Client: The site on my target, the type VI secretion system-associated protein TagF from Ruegeria, mixes acidic and basic side chains with a few greasy ones. How can a 64-residue minibinder displace water from such a surface and satisfy its charges?

Target: MTGFFGKLPSHGDFVARSLVSGVRGYLDRWLSQGLALALRDGVPWPQRGARGLLQSPAGPLAILVLPSRDTPGRVFPLTACAMGVSDRQGVDEWADQVFPLLSQAASNGANLEELAANLGPITLPPSATPLDPPLLWSDERQPGHPDSYFSAS

Starting binder: MRFDLDDLDEDDRRWFLDFYNDRVRDYRRFHGEDVSEDEVYEAFKGAADAFLAALRRRRRRRRQ

This is the structural model for those sequences.
Amino acid sequence: MTGFFGKLPSHGDFVARSLVSGVRGYLDRWLSQGLALALRDGVPWPQRGARGLLQSPAGPLAILVLPSRDTPGRVFPLTACAMGVSDRQGVDEWADQVFPLLSQAASNGANLEELAANLGPITLPPSATPLDPPLLWSDERQPGHPDSYFSAS
Amino acid sequence: MRFDLDDLDEDDRRWFLDFYNDRVRDYRRFHGEDVSEDEVYEAFKGAADAFLAALRRRRRRRRQ
């Protein structure tokens, strides 16, 4: 199941749906320390999103992270996530299914219940050889530690 | 306030306050409007400290 957390232009506060307990707080902290600041600084963003695997207290999860903002214009990413691990192909297949829905929401806003219903059936495929979190990548960049991703620009 | 912001410029101070105030509003929406400032602080002090550290790191990089 795929949930989401972040900001949308249609809403004035943080939004979240379909998240396992503890994941919202973890994503908030993790994003705030890096990708949210990169977004404020105007760092070029991968066209099909930043993708990765993280290790949360509730277990590992895959992420897809897009630029976004709330109604007043306060910048914060919109992030989709699914619990589990996979290899790069599995995460990228999951992210490619999520991307059009998440991108539309980040650009134009969304009804949250509709977005949750459309994302919910999208699942992270299992892998016999999963990658080891934490990792970030994009279409243009190989998986690497998140710290090196932020410093590559 | 409970955080030392004296070394931040005005833009970074506003970013921190936006960061913290967003989370105060969100926390009270889910846990009640009468939640004490101490409870909110304890819930978010770790994240706020990490965010301040990230702001300070970014500031040093820009000064090079």

Consultant: Take the mutations step by step, each against the running best. All structures and binding verdicts here are predictions, with no experiment behind them.

Client: The binder starts without a reliable pose, so its contacts are unknown. True or false: changing arginines 23 and 29, in its first helix, to histidine is predicted to favor binding.

Consultant: False; it is predicted to disfavor binding. The pose stays uncertain, leaving no contacts to explain why.

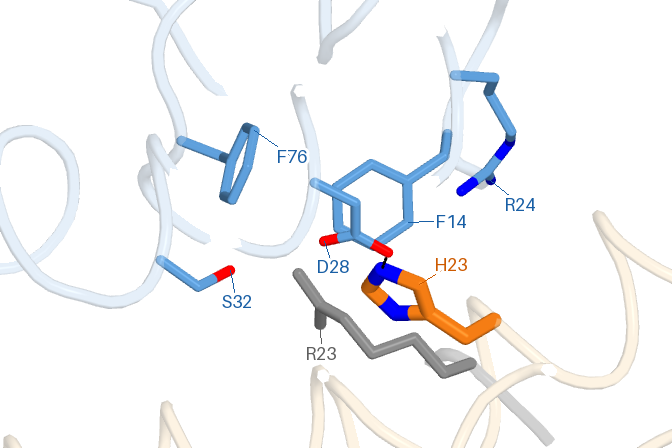
Arginine 23 to histidine near target Phe14, Asp28 and Ser32, with the old side chain gray, the new one orange and target residues blue. These views use one predicted model apiece and draw its polar contacts as dashes; the text goes by what most predictions agree on, which may be fewer bonds.

Client: Weaker or stronger in prediction: arginine 23 to tyrosine, on the same unplaced binder?

Consultant: Weaker. Again no dependable pose emerges, so the cause is unclear.

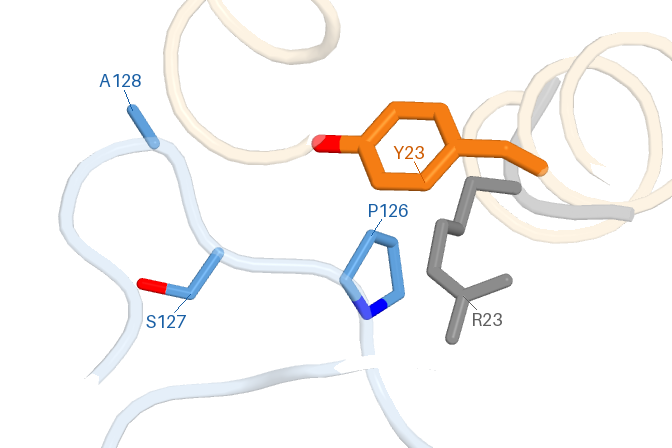
Arginine 23 to tyrosine near target Pro126, Ser127 and Ala128, with the old binder laid onto the new pose.

Client: Quick check on alanine 47 to phenylalanine, in the second helix, also without known contacts: predicted gain, loss or wash?

Consultant: A large gain, and this becomes the running best. The binder now docks convincingly, with Phe47 against target Asp28, Arg29 and Ser32. The broad ring probably covers helix surface that a methyl group cannot reach.

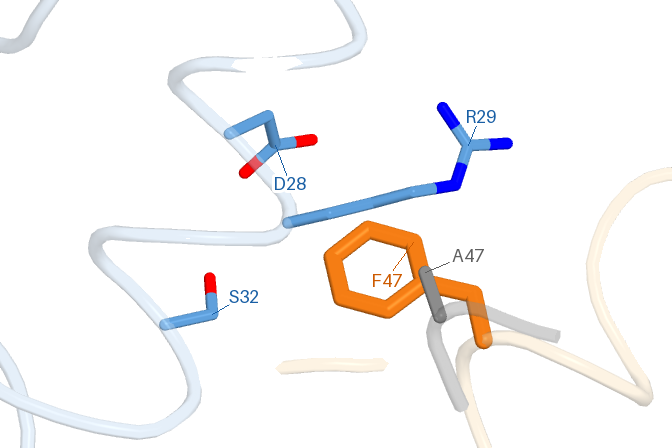
Alanine 47 to phenylalanine beside target Asp28, Arg29 and Ser32.

Client: Binder Asp22 forms salt bridges with target Lys7 and Arg74, rests on Phe14 and lies near the like-charged Asp70. Binder Arg62, in the second helix, pairs with target Asp41 near Arg40. True or false: aspartate 22 to isoleucine with arginine 62 to lysine should favor binding.

Consultant: False; predicted binding falls sharply and the pose becomes unreliable. Isoleucine cannot form salt bridges, a plausible cause, but neither mutation is isolated.

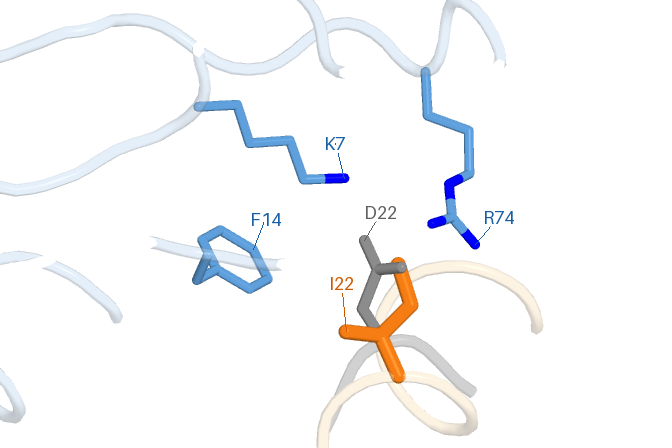
Aspartate 22 to isoleucine near target Lys7, Phe14 and Arg74.

Client: And aspartate 22 to glutamate, at those same contacts: weaker or stronger?

Consultant: Weaker, as modelled. Both bridges survive and target Asp70 remains close, but the side chain leans on Arg74 instead of Phe14. The shorter acid may simply fit better.

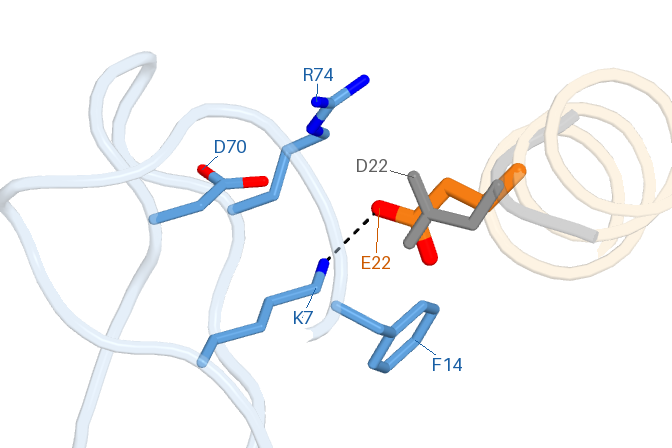
Aspartate 22 to glutamate among target Lys7, Phe14, Asp70 and Arg74.

Client: Binder Arg23 now lies against target Phe14, pairs with Asp28 and hydrogen-bonds to Ser32. Arginine 23 to lysine: gain, loss or wash?

Consultant: A large predicted loss, with no trustworthy pose. Charge alone seems insufficient: arginine's flat, branched tip can serve several partners in a way lysine's amine cannot.

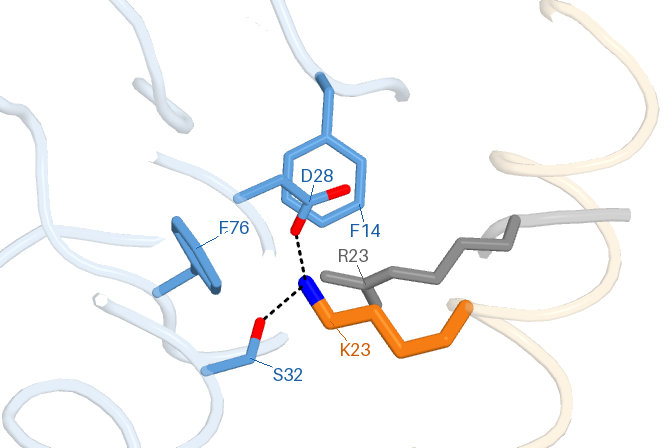
Arginine 23 to lysine near target Phe14, Asp28 and Ser32.

Client: Binder Arg25, in the first helix, bridges to target Asp13 but sits near Arg74. True or false: arginine 25 to glutamate is expected to help binding.

Consultant: False; it is expected to hurt badly. Glutamate pairs with target Arg74 and gives up Asp13, while binder Asp22 no longer sits near target Asp70. The Asp13 pairing may be the more valuable one.

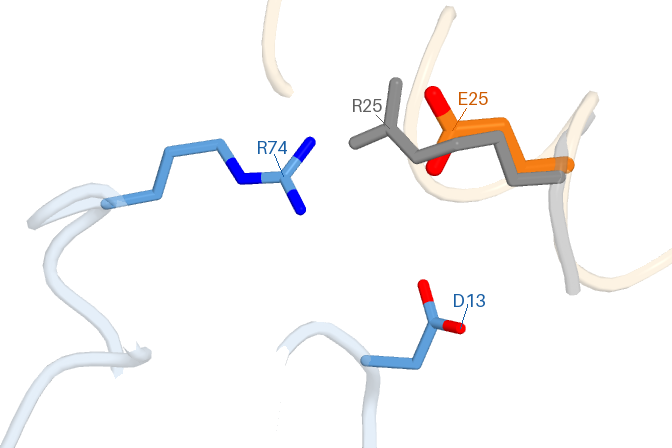
Arginine 25 to glutamate near target Asp13 and Arg74.

Client: Binder Asp12, early in the first helix, pairs with target Arg40. Weaker or stronger: aspartate 12 to asparagine, plus aspartate 22 to glutamate beside target Lys7 and Arg74?

Consultant: Weaker in prediction. Asn12 offers target Arg40 only a hydrogen bond. Glu22 keeps its bridges and touches target Phe14 this time. It already fares worse alone, so Asn12's share is uncertain.

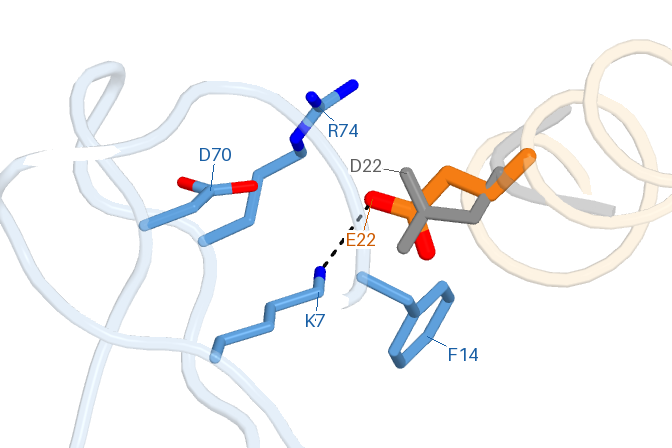
Aspartate 22 to glutamate with target Lys7, Phe14, Asp70 and Arg74.

Client: Arginine 25 to alanine, again at target Asp13 and Arg74: gain, loss or wash?

Consultant: A computed loss, though milder than with glutamate. Alanine makes no lasting contact. Removing the bridge probably costs something, and putting an acid near target Asp13 costs more.

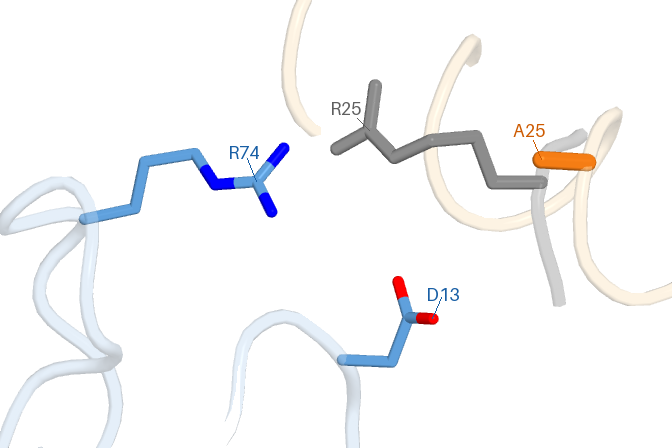
Arginine 25 to alanine near target Asp13 and Arg74.

Client: Binder Ala54, in the second helix, nestles against target Gln33. True or false: alanine 54 to aspartate, with arginine 25 to histidine at the Asp13 bridge, should favor binding.

Consultant: False; the prediction is far poorer, with no settled pose. Histidine is mostly uncharged, and aspartate adds charge at a close contact. Either could be responsible.

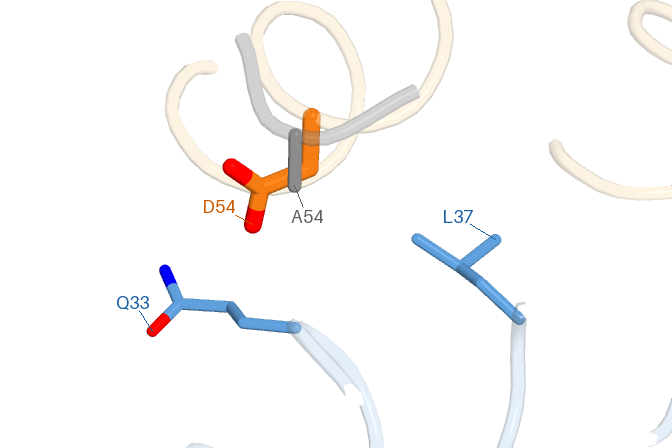
Alanine 54 to aspartate near target Gln33 and Leu37.

Client: Binder Phe19, in the first helix, touches target Ser32. Weaker or stronger: phenylalanine 19 to tryptophan, with alanine 54 to valine against target Gln33?

Consultant: Predicted to be much weaker, and the docking becomes uncertain. Both add bulk, suggesting crowding at one position or both.

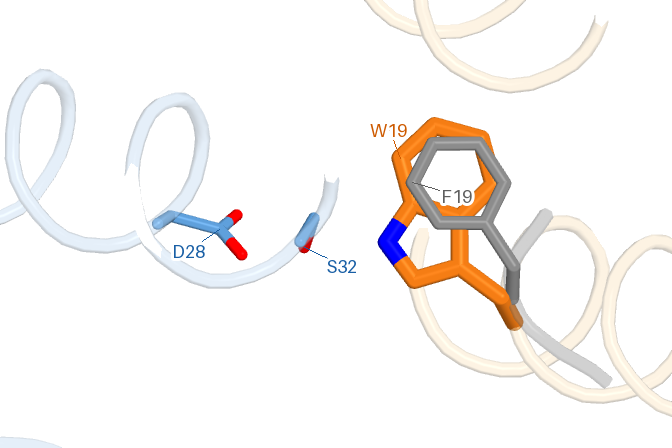
Phenylalanine 19 to tryptophan near target Asp28 and Ser32, with the variant laid onto the earlier design's pose.

Client: Binder Phe30, in the first helix, only grazes target Arg24. Phenylalanine 30 to aspartate: gain, loss or wash?

Consultant: A predicted wash, so the running best stands. The acid finds no steady partner, and the ring was apparently contributing little.

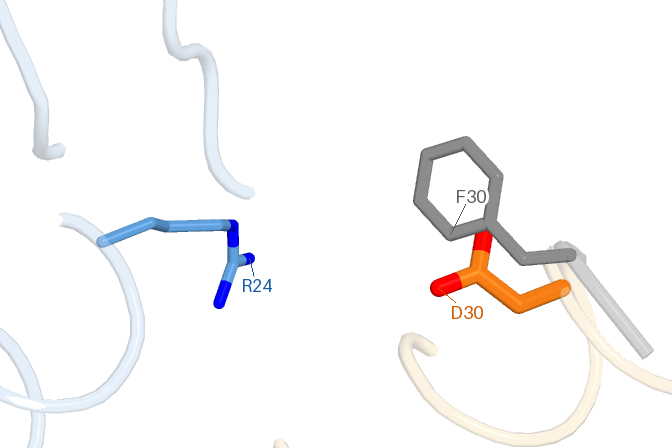
Phenylalanine 30 to aspartate near target Arg24.

Client: Binder Trp15, in the first helix, lies against target Leu37, Arg40 and Val75. True or false: tryptophan 15 to phenylalanine, with arginine 25 to lysine at the Asp13 bridge, should favor binding.

Consultant: False; modelled binding is far worse. Phe15 keeps target Leu37 and Arg40 but loses Val75, while Lys25 still pairs with target Asp13. Such modest changes do not clearly explain the drop.

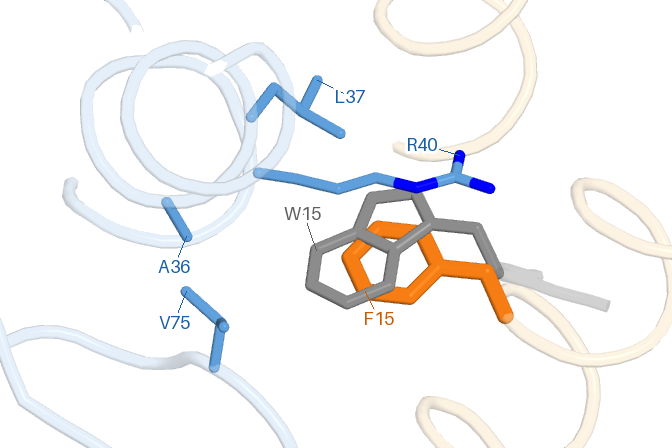
Tryptophan 15 to phenylalanine near target Leu37, Arg40 and Val75.

Client: Binder Arg58, in the second helix, stretches along target Leu37, Ala38 and Asp41, forming a salt bridge with the last. Arginine 58 to isoleucine: weaker or stronger?

Consultant: Much weaker in prediction, without a reliable pose. Arginine probably does two jobs, packing with its stem and pairing with its tip. Isoleucine lacks both the reach and the charge.

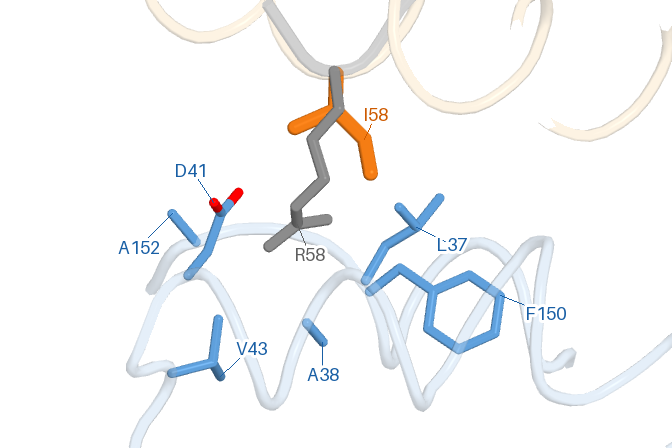
Arginine 58 to isoleucine near target Leu37, Ala38 and Asp41.

Client: The binder's Arg29 just brushes target Phe14. Arginine 29 to leucine: gain, loss or wash?

Consultant: A large computed loss. Leucine holds no steady contact, but losing so faint a touch does not account for the result.

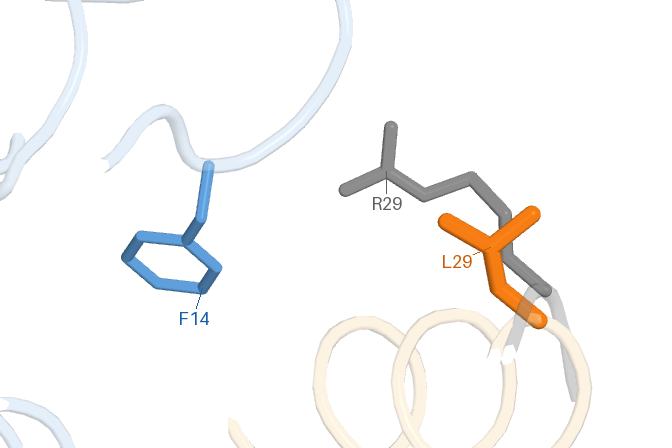
Binder arginine 29 to leucine near target Phe14.

Client: Binder Phe47 covers target Asp28, Arg29 and Ser32, and binder Arg62 pairs with target Asp41. True or false: phenylalanine 47 to arginine with arginine 62 to valine should favor binding.

Consultant: False; it is predicted to disfavor binding strongly. Arg47 touches only target Arg29, a like charge, and Val62 has no lasting partner. Binder Leu55 picks up target Leu37 and binder Arg59 bridges to target Asp41, evidently without compensating. Repulsion in place of ring packing is a likely contributor, though the mutations come together.

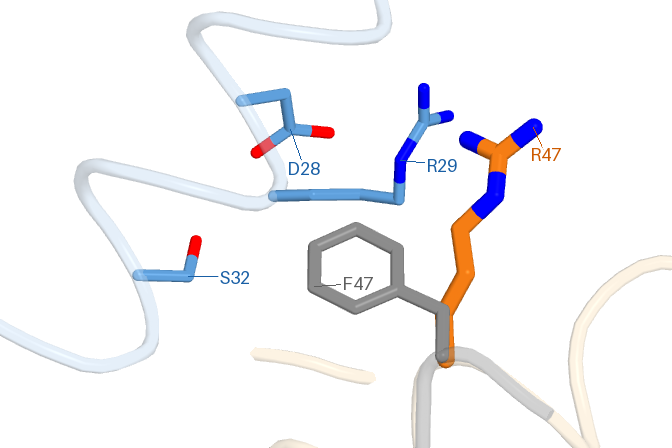
Phenylalanine 47 to arginine beside target Asp28, Arg29 and Ser32.

Client: Binder Ala50, in the second helix, hardly reaches target Gln33. Weaker or stronger: alanine 50 to glutamate, with tryptophan 15 to tyrosine at target Leu37, Arg40 and Val75?

Consultant: Stronger in prediction, and both are carried forward. Glu50 forms a salt bridge with target Arg29 and a hydrogen bond with Gln33. Tyr15 keeps target Leu37 and Arg40 but loses Val75. The new polar contacts are an attractive explanation, but neither mutation appears alone.

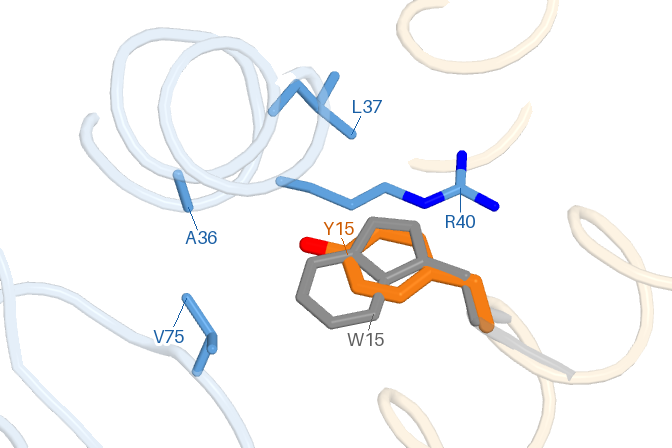
Tryptophan 15 to tyrosine near target Leu37, Arg40 and Val75.

Client: Which design is best overall?

Consultant: That one, carrying Tyr15, Phe47 and Glu50. Its predicted binding is far better than the start's, with a confidently modelled interface.

Final binder: MRFDLDDLDEDDRRYFLDFYNDRVRDYRRFHGEDVSEDEVYEAFKGFADEFLAALRRRRRRRRQ

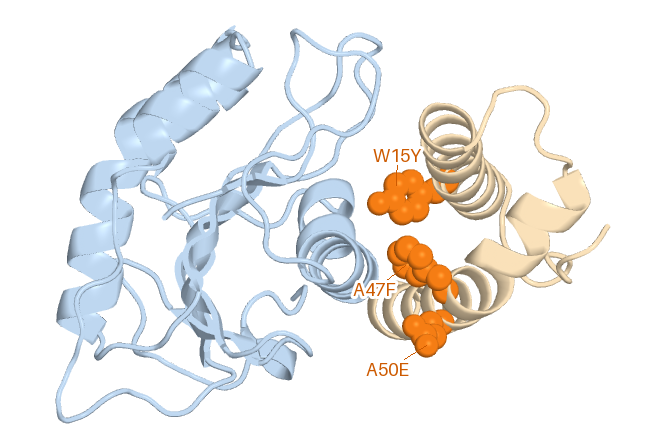
The final complex, with the target pale blue, the binder pale orange and side chains that differ from the start as orange spheres.

Client: So what does this target want?

Consultant: The predictions favor aromatic packing surrounded by matched charges. The clearest benefit is phenylalanine at binder position 47, over target Asp28, Arg29 and Ser32. Binder Tyr15 and Phe51 add packing around target Leu37, and small Ala54 fits against Gln33.

Among the charges, they favor binder Asp22 for target Lys7 and Arg74, and binder arginines at 23 for Asp28, at 25 for Asp13 and at 58 for Asp41. The binder's Arg29, which also reaches target Asp13 in the final model, is worth keeping. Binder Asp12, Asp26, Glu50 and Arg62 pair with target Arg40, Arg24, Arg29 and Asp41 respectively, though their individual value is unresolved.

The predictions discourage reversing the charge at binder position 25, putting aliphatic residues at 29 or 58, and even the conservative swaps to glutamate at 22 or lysine at 23. With less certainty, they also argue against a positive charge at 47 and extra bulk at 19 and 54 together.